# A nanobody against a DUF5615 domain-containing protein

The target is a bacterial DUF5615 domain-containing protein, possibly represented here by just one domain. Its binding site combines a helical face, a patch of strands and the neighbouring loops. All structures and binding outcomes below are computational estimates, and none has been measured.

Target sequence: MIKFLADENFNNQIVRGILRQNPDIDLVRVQDVNLSGFDDPTVLDWAAKQERIVLTHDVATMITFAYQRIQVGLSMPGLFEVSRRVPVGLAIEEIILIAECSLEGEWEGQVRFLPLR

Starting nanobody: EVQLQASGGGFVQPGGSLRLSCAASGAISNIIAMGWFRQAPGKEREFVSAIKLLDGDTHYYADSVKGRFTISRDNSKNTVYLQMNSLRAEDTATYYCAWLVFVSRSTPYPYWGQGTQVTVSS

Predicted complex (target, then binder):
Amino acid sequence: MIKFLADENFNNQIVRGILRQNPDIDLVRVQDVNLSGFDDPTVLDWAAKQERIVLTHDVATMITFAYQRIQVGLSMPGLFEVSRRVPVGLAIEEIILIAECSLEGEWEGQVRFLPLR
Amino acid sequence: EVQLQASGGGFVQPGGSLRLSCAASGAISNIIAMGWFRQAPGKEREFVSAIKLLDGDTHYYADSVKGRFTISRDNSKNTVYLQMNSLRAEDTATYYCAWLVFVSRSTPYPYWGQGTQVTVSS
Repeated sequence: MIKFLADENFNNQIVRGILRQNPDIDLVRVQDVNLSGFDDPTVLDWAAKQERIVLTHDVATMITFAYQRIQVGLSMPGLFEVSRRVPVGLAIEEIILIAECSLEGEWEGQVRFLPLR
Repeated sequence: EVQLQASGGGFVQPGGSLRLSCAASGAISNIIAMGWFRQAPGKEREFVSAIKLLDGDTHYYADSVKGRFTISRDNSKNTVYLQMNSLRAEDTATYYCAWLVFVSRSTPYPYWGQGTQVTVSS
């Protein structure tokens, strides 16, 4: 099963909703792993070493640094951006679907906005 | 093919000002964000400033440059600017512009410009 890291500012309502609906999903938050206040490259490096897909609302910097990792040949297990305009319920459904239906490694080097489509 | 051209770097004394610009050589649509990054010798590239274009222009700055740098853009020319005031020696770096665009409905992609050198020394 694929694993997630929620960025520090990621909506906690989405995190709680995911874990309430499927407690077997392996999702941790940046603040849960003592990465509060660390810059985006450090967070991305930690996620890569833990084989975790990053969940973020950040458009400007997190995505750019994710692509820098890919460009220099470093691992990037995946990054999903969720707009704050996306309803919480839809975000929960999309992330649970991805967690349940994806193969390990499927999202390596991928940066996508949710919902897919 | 779209290429970004950054310019406006140079040598300046501490406390001085420079204005960087970054222009596209071709048409770009579906722009998500335009921004500036910098890299000093022997250091990792770091974020400086960006404009997010979704829901109108939202301006972001790294803590180290807030209040000293101002990002702006020219809507008609696809050009982004960085006004750098109260420059300090630690601002010395190669400055890179990047434009983040949608290449499909859910897939963003960054275009990078070549760097322009900024040197702040007395």

Residues are numbered sequentially along each chain, not by an antibody scheme. Initially, the nanobody's framework rests on the target's helical face at Thr61, Thr64, Phe65 and Gln68. CDR3 covers target Ile63, Tyr67, Val111 and Phe113, CDR1 meets target Val59 and Phe113, and CDR2 reaches target Val59 and Arg85. Each variant is built on the current lead, the best design so far, and compared with it.

## CDR3 and the neighbouring loops

The first variant has proline in place of Arg105, a CDR3 residue that only grazes target Arg117. The replacement improves predicted affinity and is carried forward. Pro105 makes no lasting contact, so the benefit may come from stiffening the loop or removing a positive charge near another.

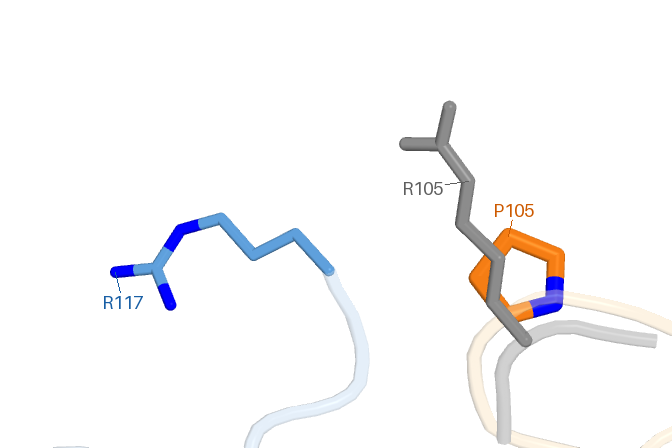
Proline in place of Arg105 near target Arg117, with the old side chain gray, the new one orange and target residues blue. Each close-up shows one of several predicted models, with close polar atoms joined by dashes; the text counts only contacts that most of the models share.

Next, asparagine in place of Asp55 comes with valine in place of Phe102. In CDR2, Asp55 hydrogen-bonds to target Ser83 and lies against target Arg85, while Phe102 in CDR3 packs on target Phe113. The prediction is a large loss in affinity. No reliable bound structure emerges, and either the lost charge or the lost aromatic ring could be responsible.

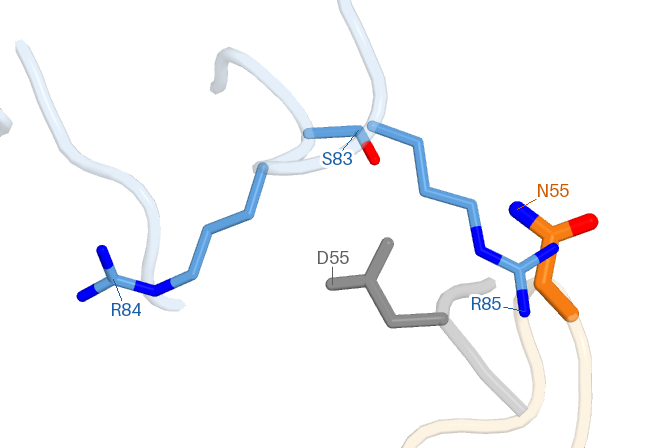
Asparagine in place of Asp55, overlaid on the lead's pose, with target Ser83, Arg84 and Arg85.

With alanine in place of Pro110, a CDR3 residue resting on target Tyr67, the modelled complex appears much less stable than the current lead's. Its binding geometry is uncertain. In this sequence, proline may help hold the loop in shape.

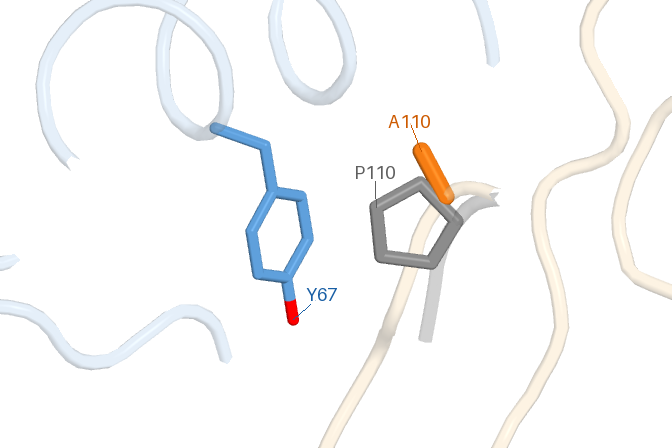
Alanine in place of Pro110, overlaid on the lead's pose, with target Tyr67.

Another variant combines asparagine in place of Ala33 with threonine in place of Ser106. Ala33, in CDR1, brushes target Val59 and Ala60. Ser106, in CDR3, hydrogen-bonds to target Arg112, pairs backbone to backbone with target Phe113, and packs on that residue and target Leu116. Together they sharply weaken predicted affinity, leaving no dependable placement. Both add bulk where space may be tight, but their effects cannot be separated.

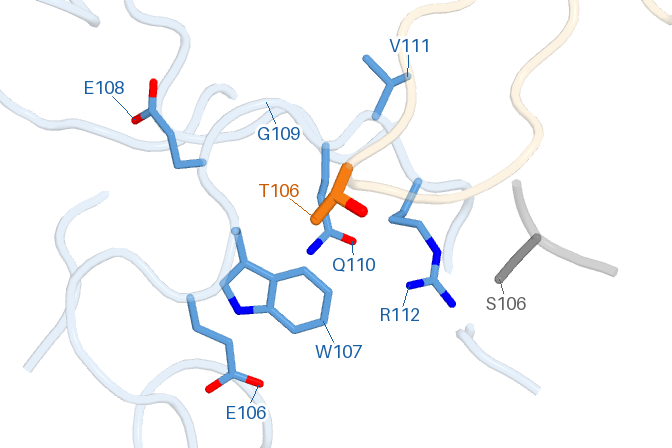
Threonine in place of Ser106, overlaid on the lead's pose, with the target stretch from Glu106 to Arg112.

## CDR2 and CDR1 around target Phe113 and Arg85

Lysine in place of Leu54, a CDR2 residue touching target Phe113, brings a large predicted loss in affinity. The nanobody finds no convincing position. A charged, flexible side chain probably suits this hydrophobic contact poorly.

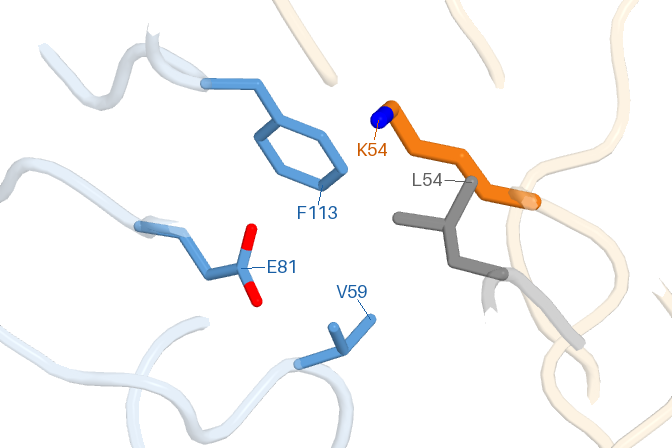
Lysine in place of Leu54, with target Val59, Glu81 and Phe113.

With tyrosine in place of the same Leu54, the modelled complex appears more stable, and this variant becomes the current lead. Tyr54 keeps the contact with target Phe113, and its broad ring plausibly covers that surface better.

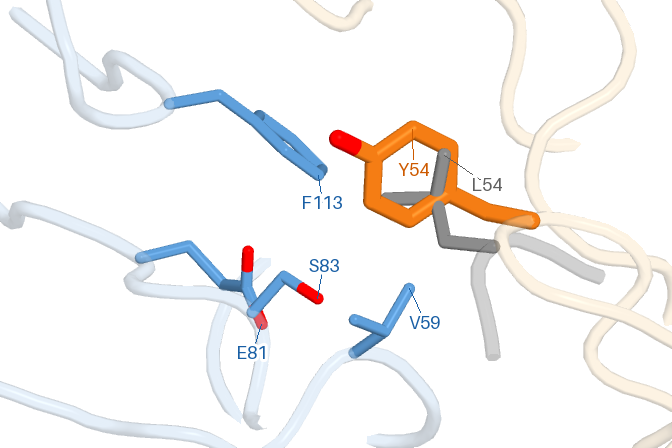
Tyrosine in place of Leu54, with target Val59, Glu81, Ser83 and Phe113.

Valine in place of Ile32 shortens a CDR1 side chain that packs on target Phe113. This greatly weakens predicted affinity. Val32 still reaches target Phe113 and also meets target Val59, so the contacts do not explain the drop.

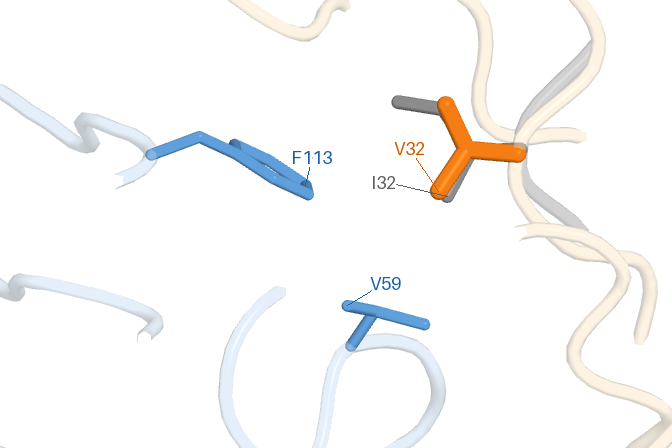
Valine in place of Ile32, with target Val59 and Phe113.

The next variant has phenylalanine in place of Asp55 and methionine in place of Leu100. Asp55 now has a salt bridge and a backbone hydrogen bond with target Arg85, besides its bond to target Ser83. Leu100, in CDR3, sits against target Ile63. Computed affinity falls steeply, and the binding arrangement is unresolved. Phenylalanine cannot form a salt bridge, though methionine may share the blame.

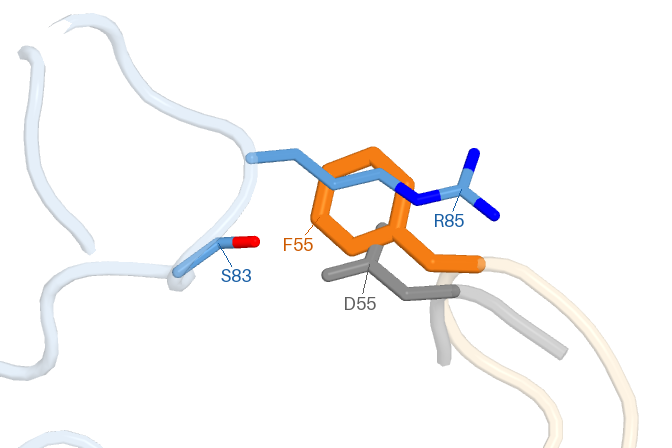
Phenylalanine in place of Asp55, with target Ser83 and Arg85.

Valine in place of Ile32 returns alongside glutamine in place of Tyr54, altering two residues that lie on target Phe113. The modelled complex appears far less stable. Val32 holds its contact, whereas Gln54 only skims target Arg85 and Phe113. Losing the ring probably hurts, but valine was already costly alone.

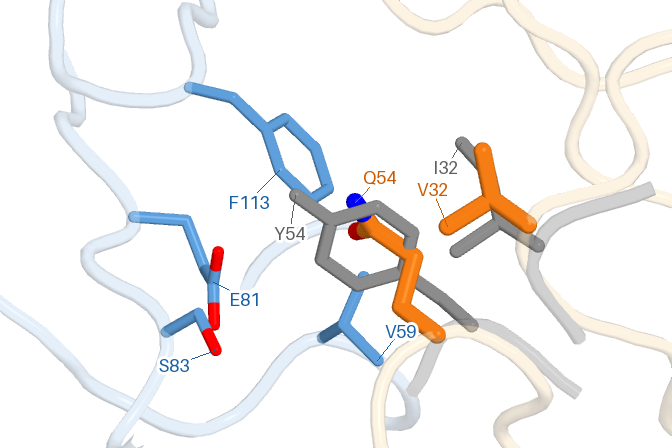
Glutamine in place of Tyr54 and valine in place of Ile32, with target Val59, Glu81, Ser83 and Phe113.

Tryptophan in place of Gly56, a CDR2 residue just within reach of target Arg85, strongly weakens predicted affinity. No trustworthy complex is obtained. The loop may need glycine's backbone freedom or lack room for so large a ring.

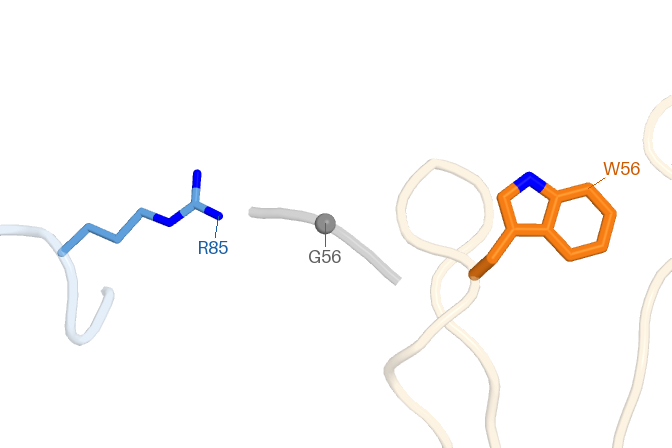
Tryptophan in place of Gly56, overlaid on the lead's pose, with target Arg85.

Tyrosine goes in place of both Asp55, the partner of target Ser83 and Arg85, and Ser106, which pairs with the backbone of target Phe113. The result is a large predicted loss in affinity, with no clear binding mode. Either ring could disrupt a close polar contact.

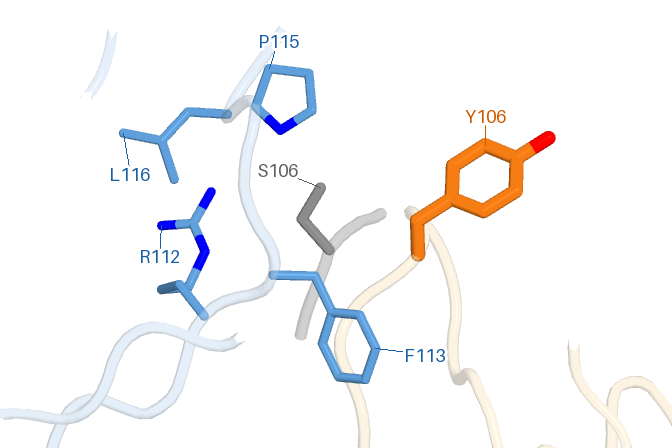
Tyrosine in place of Ser106, with target Arg112, Phe113, Pro115 and Leu116.

Leucine in place of Tyr54, on target Phe113, is paired with glutamine in place of Asp55, beside target Ser83 and Arg85. The modelled complex appears much less stable. Leu54 still meets target Phe113 and Gln55 lies against target Arg85, but the salt bridge and hydrogen bonds disappear. Their loss probably adds to the cost of returning to leucine.

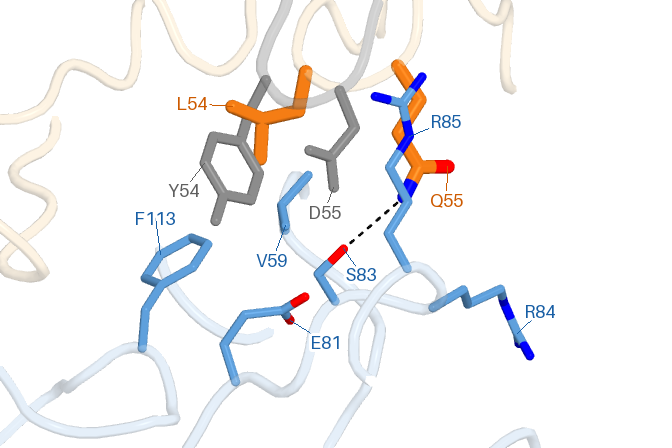
Glutamine in place of Asp55 and leucine in place of Tyr54, with target Val59, Ser83, Arg85 and Phe113.

## The contacts with target Val59 and Tyr67

Glutamate in place of Lys52, a CDR2 residue on target Val59, comes with alanine in place of Pro110, on target Tyr67. The pair improves predicted affinity, and both replacements enter the current lead. Each keeps its predecessor's contact. Elsewhere in CDR3, Leu100 gains target Ala60 and Tyr67, Thr107 gains target Arg112, and Pro108 loses target Ile63, suggesting that the loop resettles. Alanine alone fared badly before Tyr54 was present, so its effect seems to depend on context, and neither replacement can take sole credit.

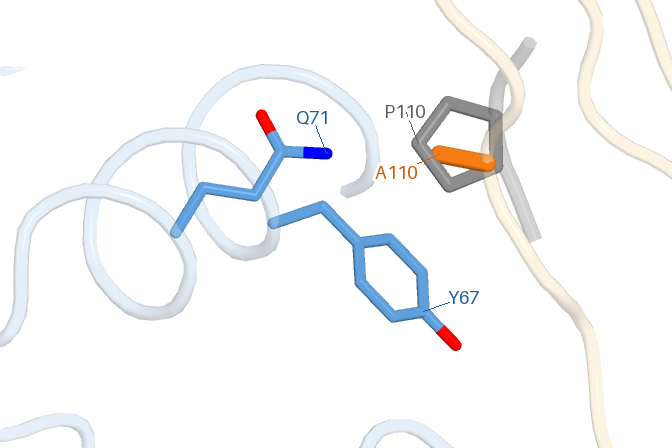
Alanine in place of Pro110, with target Tyr67 and Gln71.

Proline in place of Glu52, on target Val59, is combined with arginine in place of Asp55, the salt-bridge partner of target Arg85. Computed affinity drops sharply, and no credible pose remains. Proline may distort CDR2, while arginine would set like charges side by side.

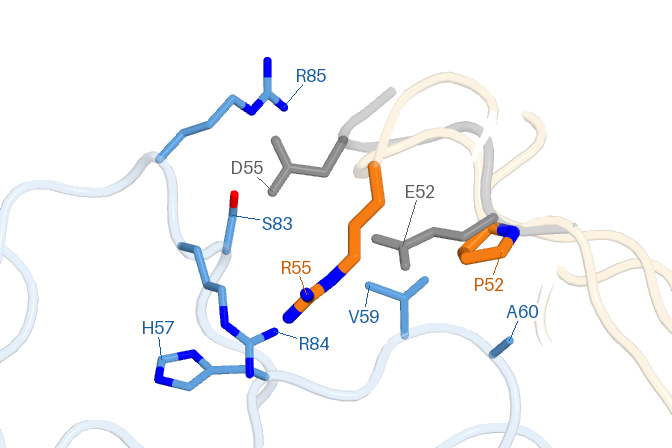
Arginine in place of Asp55 and proline in place of Glu52, overlaid on the lead's pose, with target Val59, Ser83 and Arg85.

Another variant has aspartate in place of Glu52 and isoleucine in place of Tyr54. Both old residues touch target Val59, and Tyr54 now also packs on target Ser83 and Phe113, with a backbone hydrogen bond to target Arg85. The modelled complex appears far less stable. Asp52 hardly reaches target Val59, and Ile54 retains only target Phe113. The nanobody's Asp55, Leu100 and Ser106 lose some packing, while its Tyr109 and Trp112 gain target Tyr67 and Gln68 respectively. The smaller side chains probably leave this patch underfilled.

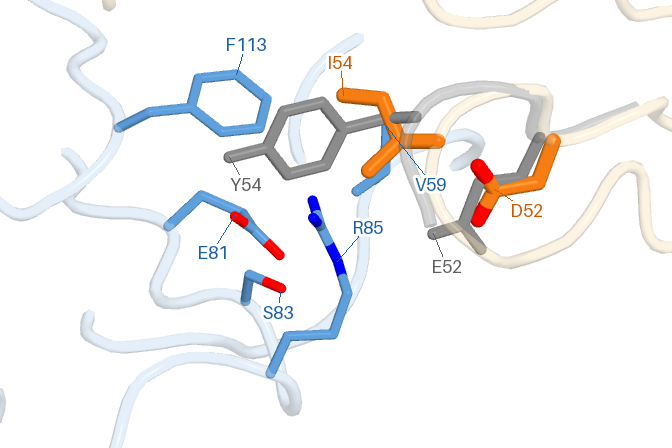
Isoleucine in place of Tyr54 and aspartate in place of Glu52, with target Val59, Ser83, Arg85 and Phe113.

## CDR3 against the helical face

Tryptophan in place of Tyr109, which lightly touches target Tyr67, greatly weakens predicted affinity. The nanobody cannot be placed with confidence. So faint an original contact explains little, though the larger ring might disturb the loop.

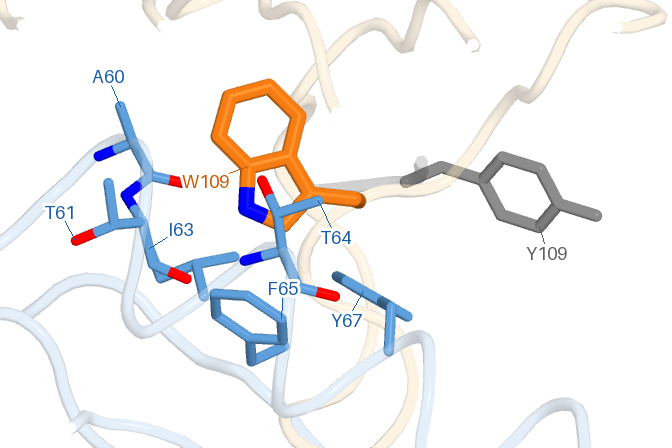
Tryptophan in place of Tyr109, overlaid on the lead's pose, with the target's helical face, including Thr64 and Tyr67.

Leucine in place of Ala98, which grazes target Thr64, gives a large computed loss in affinity. Leu98 does pack on that threonine, but the nanobody's Asp55, Leu100 and Thr107 lose packing on target Arg85, Ala60 and Arg112 respectively. The added bulk may prop the surfaces apart.

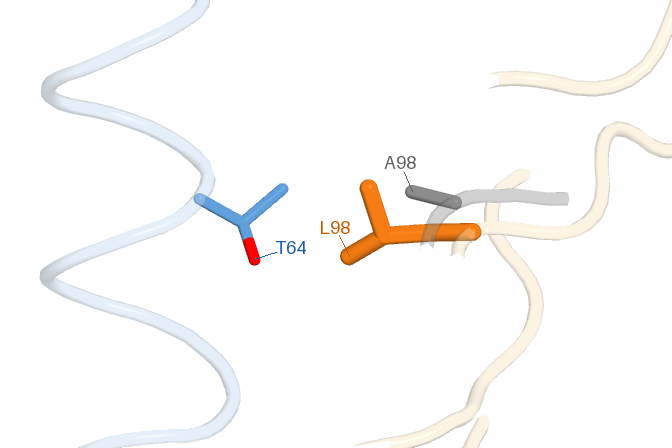
Leucine in place of Ala98, with target Thr64.

With phenylalanine in place of Leu100, which nestles among target Ala60, Ile63 and Tyr67, the modelled complex appears much less stable. Its geometry is unreliable. A rigid ring may be too large for the space leucine fills.

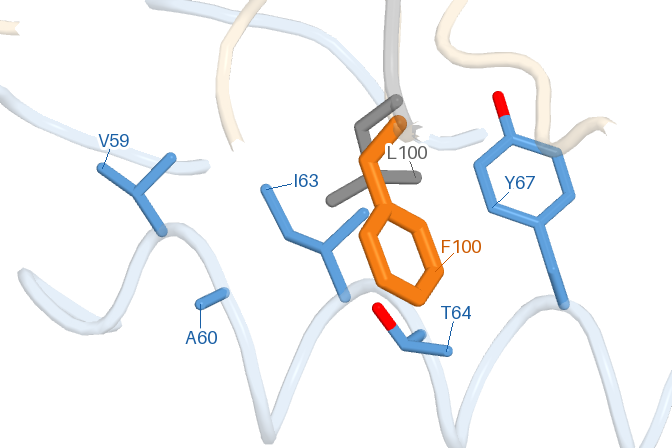
Phenylalanine in place of Leu100, overlaid on the lead's pose, with target Ala60, Ile63 and Tyr67.

Isoleucine in place of Pro108 alters a residue that packs on target Tyr67, Val111 and Phe113 and hydrogen-bonds through its backbone to that tyrosine. It strongly weakens predicted affinity. Ile108 keeps the hydrogen bond but trades packing on target Tyr67 for target Ile63. The nanobody's Leu100 loses target Ala60 and Tyr67, and its Thr107 loses packing on target Arg112. Proline probably shapes the loop for these neighbours.

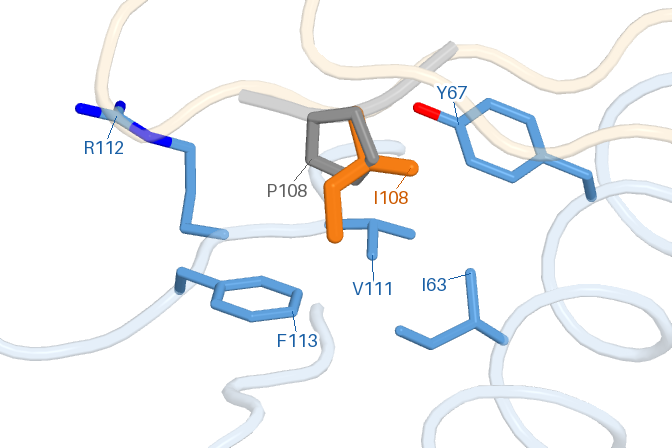
Isoleucine in place of Pro108, with target Ile63, Tyr67, Val111 and Phe113.

## The whole interface

The best design has glutamate in place of Lys52, tyrosine in place of Leu54, proline in place of Arg105 and alanine in place of Pro110. Its predicted binding is far better than the starting nanobody's, with moderate confidence in the modelled interface.

Final nanobody: EVQLQASGGGFVQPGGSLRLSCAASGAISNIIAMGWFRQAPGKEREFVSAIELYDGDTHYYADSVKGRFTISRDNSKNTVYLQMNSLRAEDTATYYCAWLVFVSPSTPYAYWGQGTQVTVSS

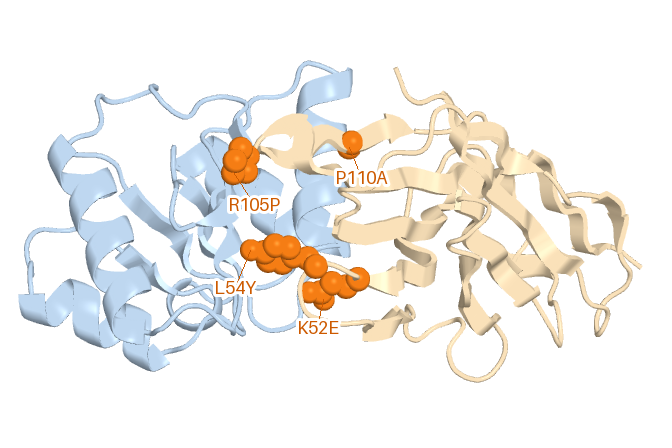
The final complex, with the target pale blue, the nanobody pale orange and the side chains that differ from the start as orange spheres.

The predictions favor hydrophobic cover for target Phe113, supplied by the nanobody's Ile32, Tyr54, Phe102 and Pro108, with tyrosine the best residue tried at 54. They also favor Asp55 facing target Ser83 and Arg85, and a small Ser106 pairing with the backbone of target Phe113, although neither was replaced alone. On the helical face, they favor a compact Ala98, leucine at 100 and proline at 108, beside the unchanged framework contacts of Phe37, Phe47 and Trp112. Glu52 and Ala110 are supported only together, and position 105 does better with proline than arginine.

The models argue against extra bulk at nanobody positions 56, 98, 100 and 109, a shorter side chain at 32, lysine at 54, and combinations that remove the negative charge at 55.